Interviewer: The target is a DUF2716 domain-containing protein from Ohtaekwangia: MKIWTALTESECNEVWEKLHQHFSFPRIHTDKPLHKFSIRHIWGDENYIHDLERKALDILISITAPGEKVLALDWEHTCYRVDLRHHKENPKAENIFHIPFIPDGDYYIYLTEDFENVWFGHPWEETITVIGEKLMAATFNNLPEAFKE

The starting minibinder is: DEEMRIKIRLLIREKRKEFAKEGKPFKVFNFINMFFNDARYYVEKKKGKKLTEEEAEKVIDEFFSYPEEELEEKLKSGNLRELLIELVEKVLNE

Folding the sequences together gives this model.
């Protein structure tokens, strides 16, 4: 069973078009609840980075049903559907994250297929914005240390 | 290509962590991934050769050997991509 499945070019184009329609990417305009967290302070402390990556995975898993995949997007490059539960259960080196949770110099985005919950990494603002009722609640229930500032 | 993008991202993250530990915030880190990959695509197509992981590491090391003030000036003037093209060409010609 594939954990990471590359989107076709057509699927990728449709996902980005819907992202624009729902949120006016890259400026986020939505009536959904959201919270924007600064991450510009994380680079000097490995503990912030490791905690954030671990909790991001757990947070995103917590808002999915068993077997539910999420969309993982890389601006103008290969995007994926990923089963994050199976990724976490399979700690082999070859199962590294194709798409990071932290925006290391590019837009990296995770979202549910219904576009209701979005983990949005903005490389130039140096922020992560969580969008959607379930994702916000899950994030604050397991708040990364970096988000506490 | 996917593997190279991941390698470049990890190499640059390590440099970013090094700079941050020394108290050196550096706006170039917000743009370098995009510019390096763009320069790499351009030179690889031009030369018909692919950058290896060791060559990518050499480009990153040489890029960050430049004075920070010089790199920031190149970013402001739109010349950062040109520097990366020169560095990728240099490494692929070795």
């Amino acid at each position: 069973m594939k954990i990471w499945t590359a989107l076709t070019e057509s699927e990728c184009n449709e996902v980005w078009e819907k992202l624009h329609q729902h949120f006016s990417f890259p400026r986020i305009h939505t009536d959904k609840p959201l919270h924007k967290f600064s991450i510009r302070h994380i680079w000097g402390d490995e503990n912030y980075i490791h905690d954030l990556e671990r909790k991001a995975l757990d947070i995103l898993i917590s808002i999915t049903a068993p077997g539910e995949k999420v969309l993982a997007l890389d601006w103008e490059h290969t995007c994926y559907r990923v089963d994050l539960r199976h990724h976490k259960e399979n700690p082999k080196a070859e199962n590294i994250f194709h798409i990071p949770f932290i925006p290391d110099g590019d837009y990296y985005i995770y979202l549910t297929e219904d576009f209701e919950n979005v983990w949005f990494g903005h490389p130039w603002e140096e922020t992560i914005t969580v969008i959607g009722e379930k994702l916000m609640a899950a994030t604050f229930n397991n708040l990364p240390e970096a988000f506490k500032e | 290509d996917e593997e190279m993008r991941i390698k470049i991202r990890l190499l640059i993250r390590e440099k970013r962590k090094e700079f941050a530990k020394e108290g050196k915030p550096f706006k170039v880190f917000n743009f370098i991934n995009m510019f390096f990959n763009d320069a790499r695509y351009y030179v690889e197509k031009k030369k018909g050769k692919k950058l290896t992981e060791e060559e990518a590491e050499k480009v990153i090391d040489e890029f960050f050997s430049y004075p920070e003030e010089e790199l920031e000036e190149k970013l402001k003037s739109g010349n950062l991509r040109e520097l990366l093209i020169e560095l990728v060409e240099k490494v692929l010609n070795e």

Designer: All structures and outcomes here are computed rather than measured, with each change judged from a predicted complex.

Interviewer: What does N30P do, in the binder's second helix?

Designer: It is expected to give a weaker binder. Asn30 hydrogen-bonds to the target's Glu126 and Trp124 backbone. Proline loses both bonds, and the binder shifts, placing it against Trp43 with a backbone bond to Gly105.

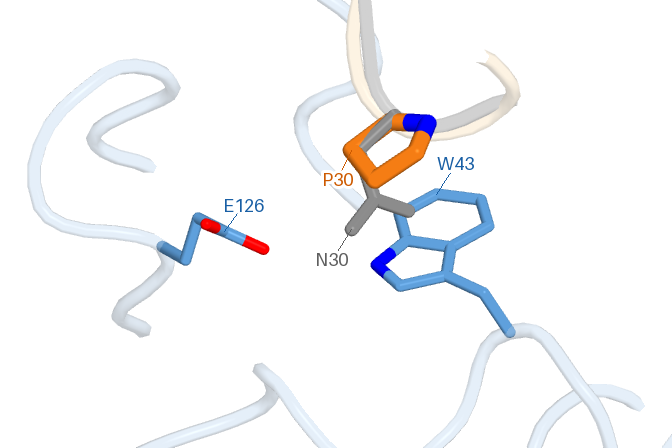
N30P near target Trp43 and Glu126, with the old binder overlaid on the new pose; old side chains are gray, new ones orange and target residues blue. Dashes in these pictures mark polar contacts in a single prediction; the description keeps to bonds found in a majority of the models.

Interviewer: And R9S, in the first helix?

Designer: A much weaker binder is expected, with no reliable pose. Arg9 lies against the target's Pro100, Asp104 and Tyr108, which serine is probably too short to span.

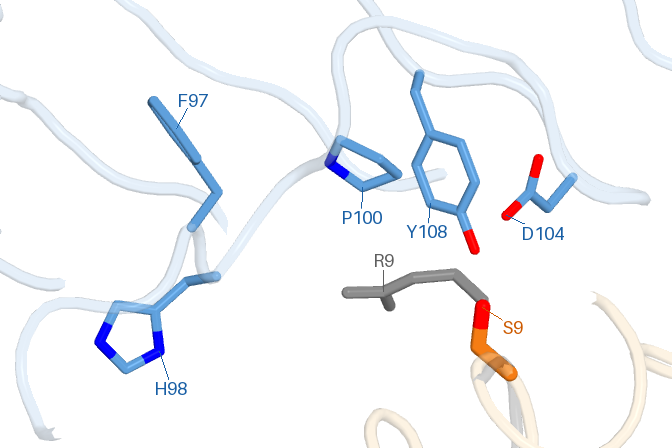
R9S overlaid on the earlier pose, near target Pro100, Asp104 and Tyr108.

Interviewer: What about R16H, along the same helix?

Designer: That design is expected to bind more weakly. Histidine keeps Arg16's contact with the target's Trp43 but loses its salt bridge to Glu126, plausibly because it is shorter and mostly uncharged.

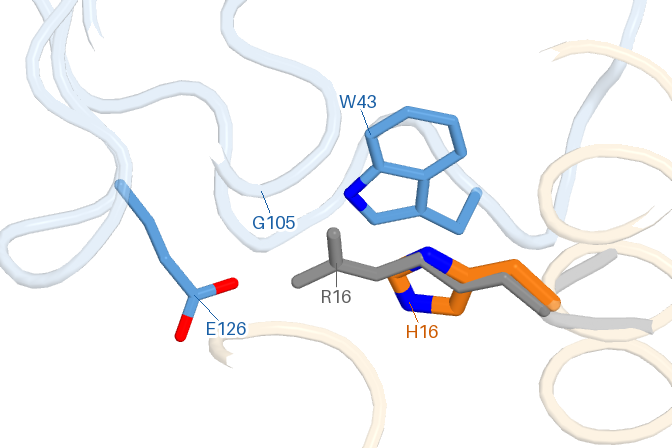
R16H with target Trp43 and Glu126.

Interviewer: How does F31Y/N33G/E94Q fare?

Designer: Predicted binding is far weaker. Tyr31 meets the target's Trp124 as phenylalanine does, Gly33 gives up slight contact with Asp104 and Gly105, and position 94 stays clear of the target. Glycine may destabilize the second helix, but the contacts single out no cause.

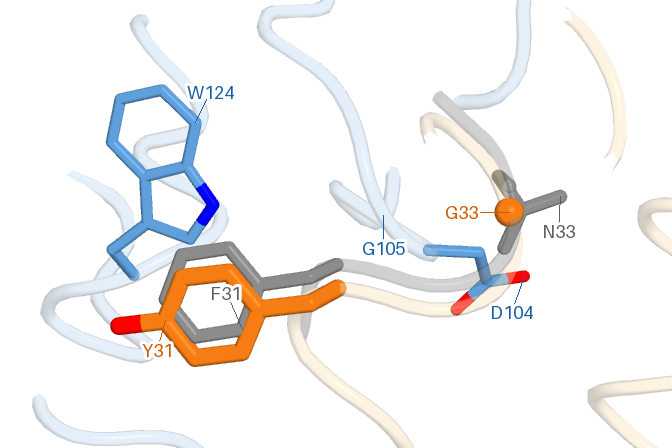
F31Y/N33G with target Asp104, Gly105 and Trp124.

Interviewer: And E2L, at the start of the first helix?

Designer: This is expected to be a stronger binder, and it becomes the parent sequence. Glu2 touches the target's Tyr80 and His98, while leucine keeps only His98, where a nonpolar side chain may sit more comfortably. Elsewhere, binder Asn33 gains a hydrogen bond to target Tyr108.

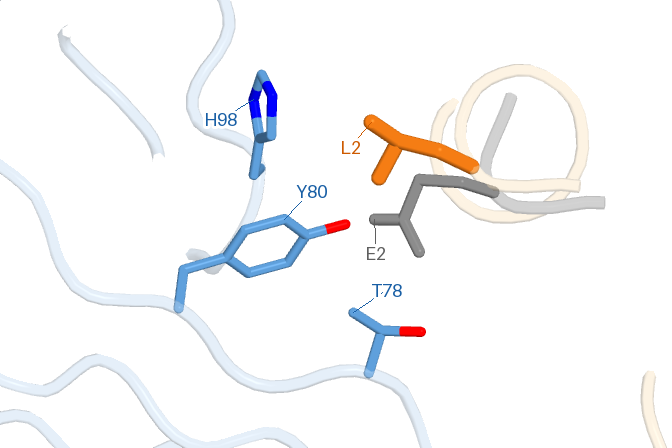
E2L with target Tyr80 and His98.

Interviewer: What happens with R5E/R16K/A20R?

Designer: We expect a much weaker binder, and the pose becomes uncertain. In the parent, Arg5 pairs with the target's Asp74, Arg16 pairs with Glu126, and Ala20 rests on Trp43. Glu5 could repel Asp74, or Arg20 could crowd Trp43, but the three changes cannot be separated.

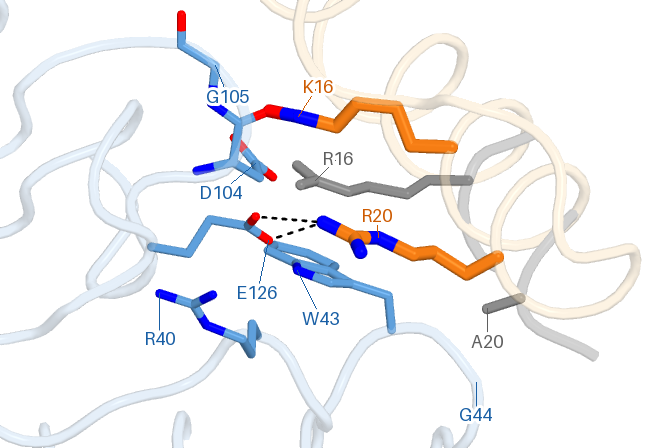
R16K/A20R with target Trp43 and Glu126.

Interviewer: Does N30P behave differently with Leu2 present?

Designer: It is again expected to weaken binding. The hydrogen bond to target Glu126 disappears and the binder shifts, taking its Arg9 off Asp104 and Tyr108 and its Arg13 off Trp43. New contacts elsewhere apparently fail to compensate.

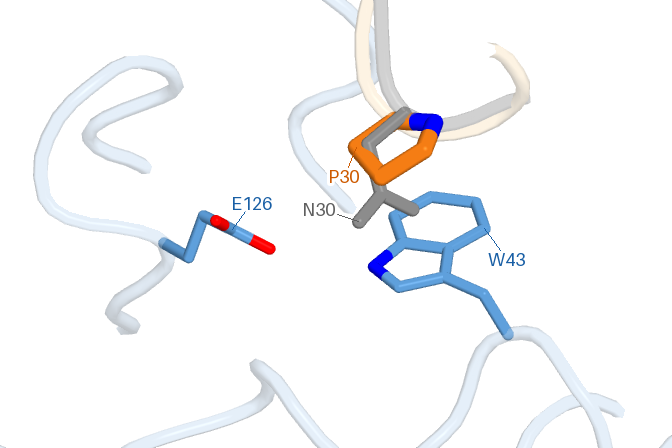
N30P near target Trp43 and Glu126, with the old binder overlaid on the new pose.

Interviewer: What about R16Y?

Designer: A far weaker binder is predicted, without a dependable pose. A ring might seem a good partner for the target's Trp43, but tyrosine cannot replace arginine's salt bridge to Glu126.

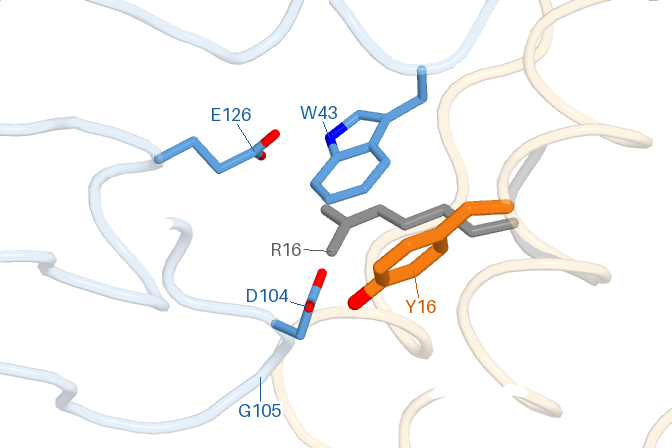
R16Y overlaid on the earlier pose, near target Trp43 and Glu126.

Interviewer: And I6W, in the first helix?

Designer: The expectation is a weaker binder. Ile6 touches the target's Ile96, and tryptophan adds Phe97, Pro100 and a hydrogen bond to Phe97's backbone. However, binder Arg9 loses its own bond to that backbone, and Asn33 its bond to Tyr108. The large ring may displace more useful interactions.

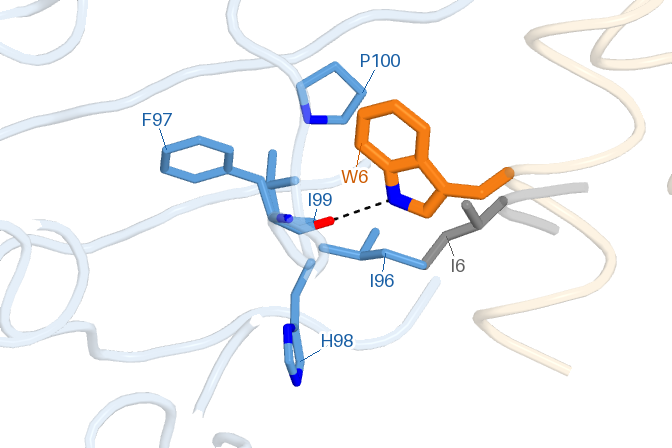
I6W with target Ile96, Phe97 and Pro100.

Interviewer: How does L2E/F29K/Y41S compare with the parent?

Designer: It is expected to bind much more weakly. Glu2 undoes the earlier favorable change, Lys29 loses slight contact with the target's Gly105, and Ser41 loses tyrosine's contact with His77. Binder Asn30 also parts from Glu126. Any of these may contribute.

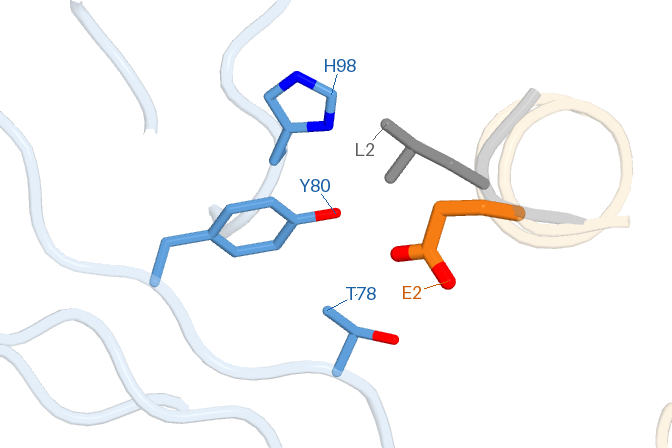
L2E with target Thr78, Tyr80 and His98.

Interviewer: And R5L/F29M/F31R?

Designer: Predicted binding is about the same, so the parent stays. Leu5 still touches the target's His77, though the hydrogen bond to it and the salt bridge to Asp74 are gone. Met29 grazes Gly105 as phenylalanine does, and Arg31 keeps contact with Trp124. These positions seem tolerant, unless gains and losses cancel.

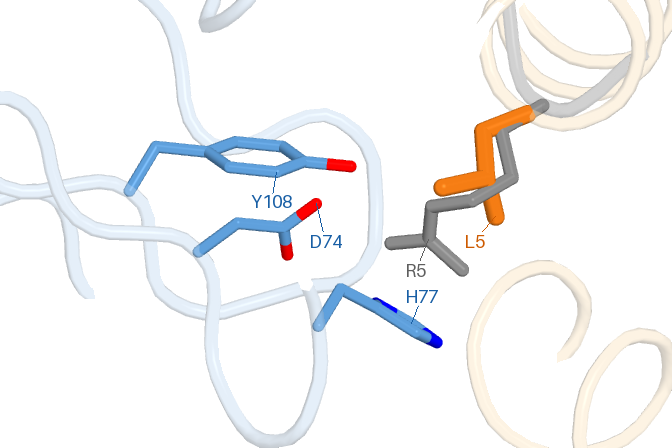
R5L with target Asp74 and His77.

Interviewer: What comes of I12F/K17I/N37S?

Designer: A stronger binder is expected, and all three changes carry forward. Ile17 lies against the target's Glu46 and Ile49 as lysine does, without the salt bridge to Glu46. Phe12 makes no lasting target contact, and Ser37 just brushes His77. Binder Arg5 gains a salt bridge to Asp106, but no single change can take the credit.

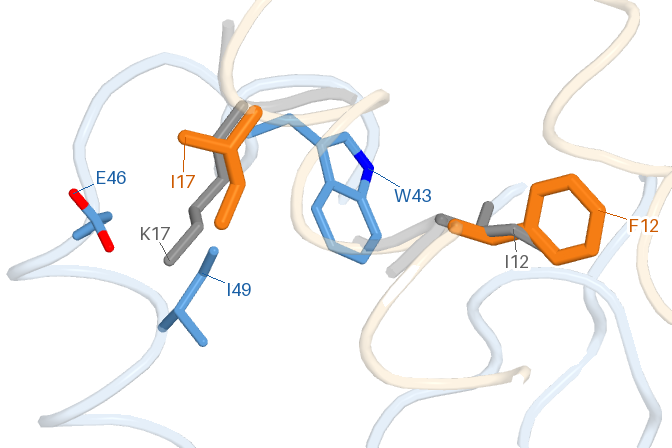
I12F/K17I with target Trp43, Glu46 and Ile49.

Interviewer: And M34H, in the second helix?

Designer: This design is also expected to be a stronger binder and becomes the parent sequence. Met34 touches the target's Trp75, Asp106, Tyr107 and Trp124. Histidine keeps only Asp106 and adds a bond between its backbone and Gly105's. Binder Phe31 now reaches Asp106 and Tyr107, and Arg9 regains Asp104, so the benefit may come from the helices settling better against this loop.

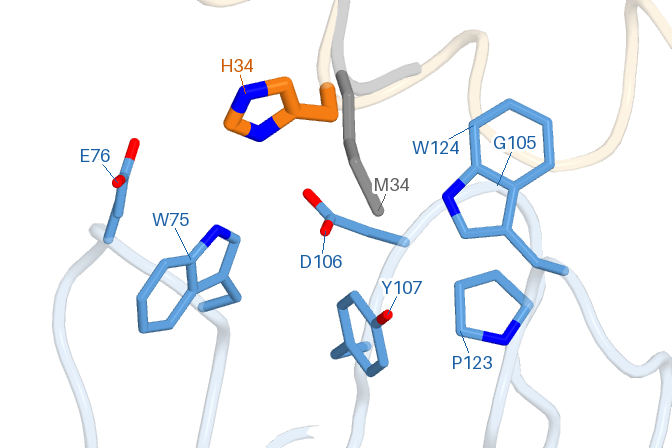
M34H with target Trp75, Gly105, Asp106, Tyr107 and Trp124.

Interviewer: What about R9K/R13K/R16F?

Designer: Expected binding drops sharply, and no pose is trustworthy. The parent's Arg13 bridges the target's Glu53 and Asp104, flanked by Arg9 at Phe97's backbone and Arg16 at Glu126. Lysine keeps the charge but lacks arginine's flat hydrogen-bonding tip, and phenylalanine has neither. Their separate effects are unknown.

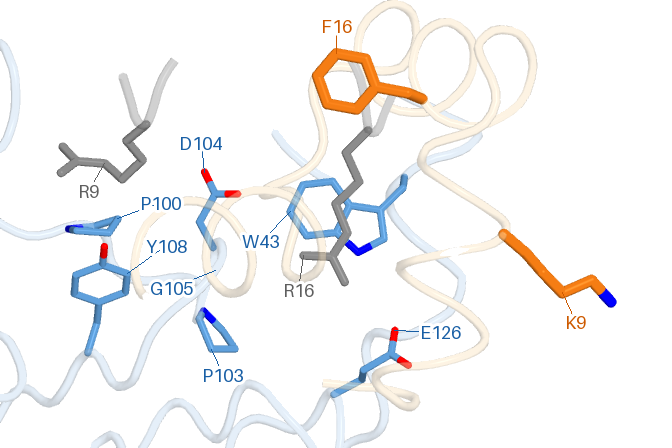
R9K/R16F overlaid on the earlier pose, near target Trp43, Pro100, Asp104 and Glu126.

Interviewer: And I17S?

Designer: It is expected to bind about as well, and the parent keeps isoleucine. Serine trades contact with the target's Glu46 and Ile49 for a hydrogen bond to Trp43's backbone. Position 17 apparently need not be hydrophobic.

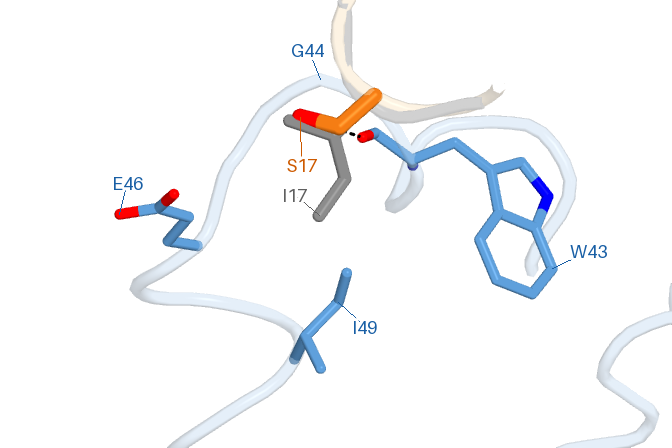
I17S with target Trp43, Glu46 and Ile49.

Interviewer: How does R9H fare?

Designer: The prediction is a weaker binder. Histidine touches the target's Pro100 and hydrogen-bonds to Asp104, but loses Tyr108 and the bond to Phe97's backbone. As with serine, the shorter reach may be the problem.

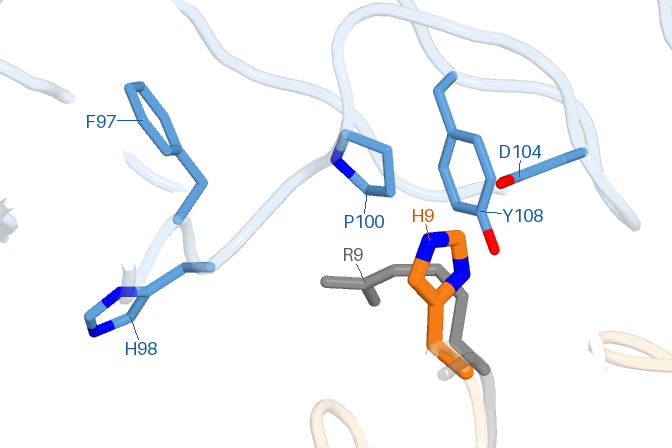
R9H with target Phe97, Pro100, Asp104 and Tyr108.

Interviewer: What does R16L do?

Designer: It is expected to make a much weaker binder. Leucine still touches the target's Trp43 but cannot pair with Glu126. Together with histidine and tyrosine, this suggests that covering Trp43 is not enough without the salt bridge.

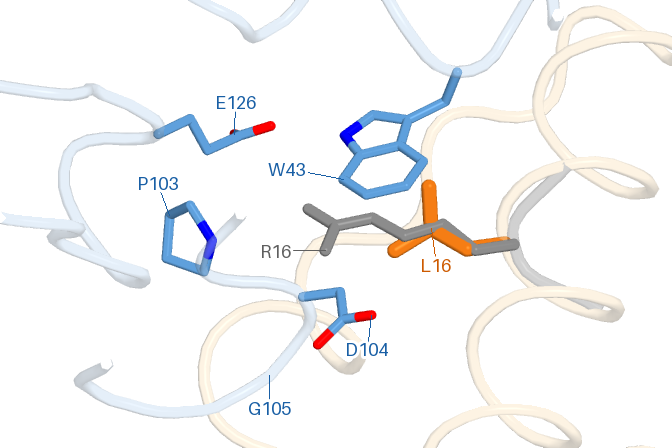
R16L with target Trp43 and Glu126.

Interviewer: And R13H?

Designer: Weaker binding is expected. Histidine touches the target's Ile49 and hydrogen-bonds to Asp104, but gives up Trp43 and the salt bridges to Glu53 and Asp104. That acidic pair probably favors a long, positive side chain.

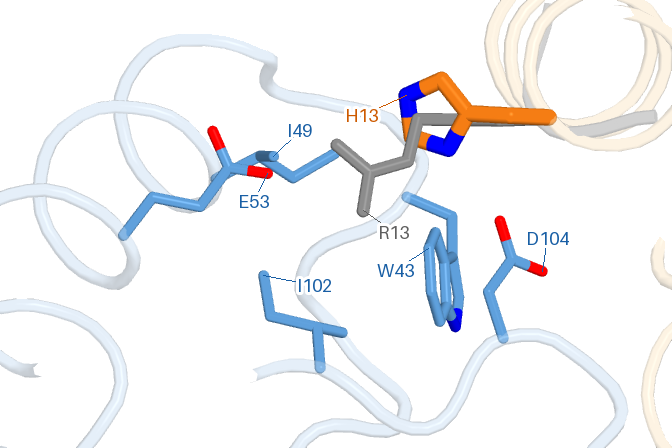
R13H with target Trp43, Ile49, Glu53 and Asp104.

Interviewer: Which design is best overall?

Designer: The one carrying E2L/I12F/K17I/M34H/N37S. It has a confidently modelled interface and is expected to be a much stronger binder than the start: DLEMRIKIRLLFREKRIEFAKEGKPFKVFNFINHFFSDARYYVEKKKGKKLTEEEAEKVIDEFFSYPEEELEEKLKSGNLRELLIELVEKVLNE

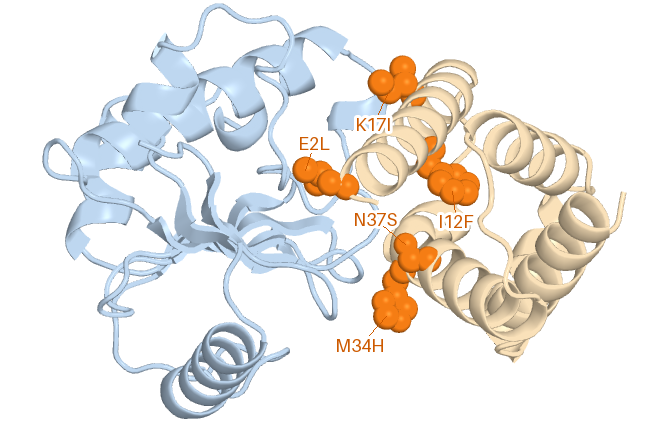
The final complex, with the target pale blue, the binder pale orange and side chains that differ from the start as orange spheres.

Interviewer: What does this target want from a binder?

Designer: The predictions chiefly favor three arginines along the binder's first helix. Arg9 spans the target's Phe97 backbone, Pro100, Asp104 and Tyr108, Arg13 pairs with Glu53 and Asp104, and Arg16 joins Trp43 to Glu126. Nearby, they favor leucine over glutamate at position 2, against target His98, and isoleucine over tryptophan at 6, against Ile96.

On the second helix, they favor Asn30 bonding to target Glu126 and His34 beside Gly105 and Asp106. Binder position 17 accepts isoleucine or serine, and 5 and 31 appear adaptable, though that evidence comes from combined changes.

They argue against shorter or uncharged replacements for the three arginines, proline at 30, and added bulk that disturbs Arg9's hydrogen bond to the target's backbone.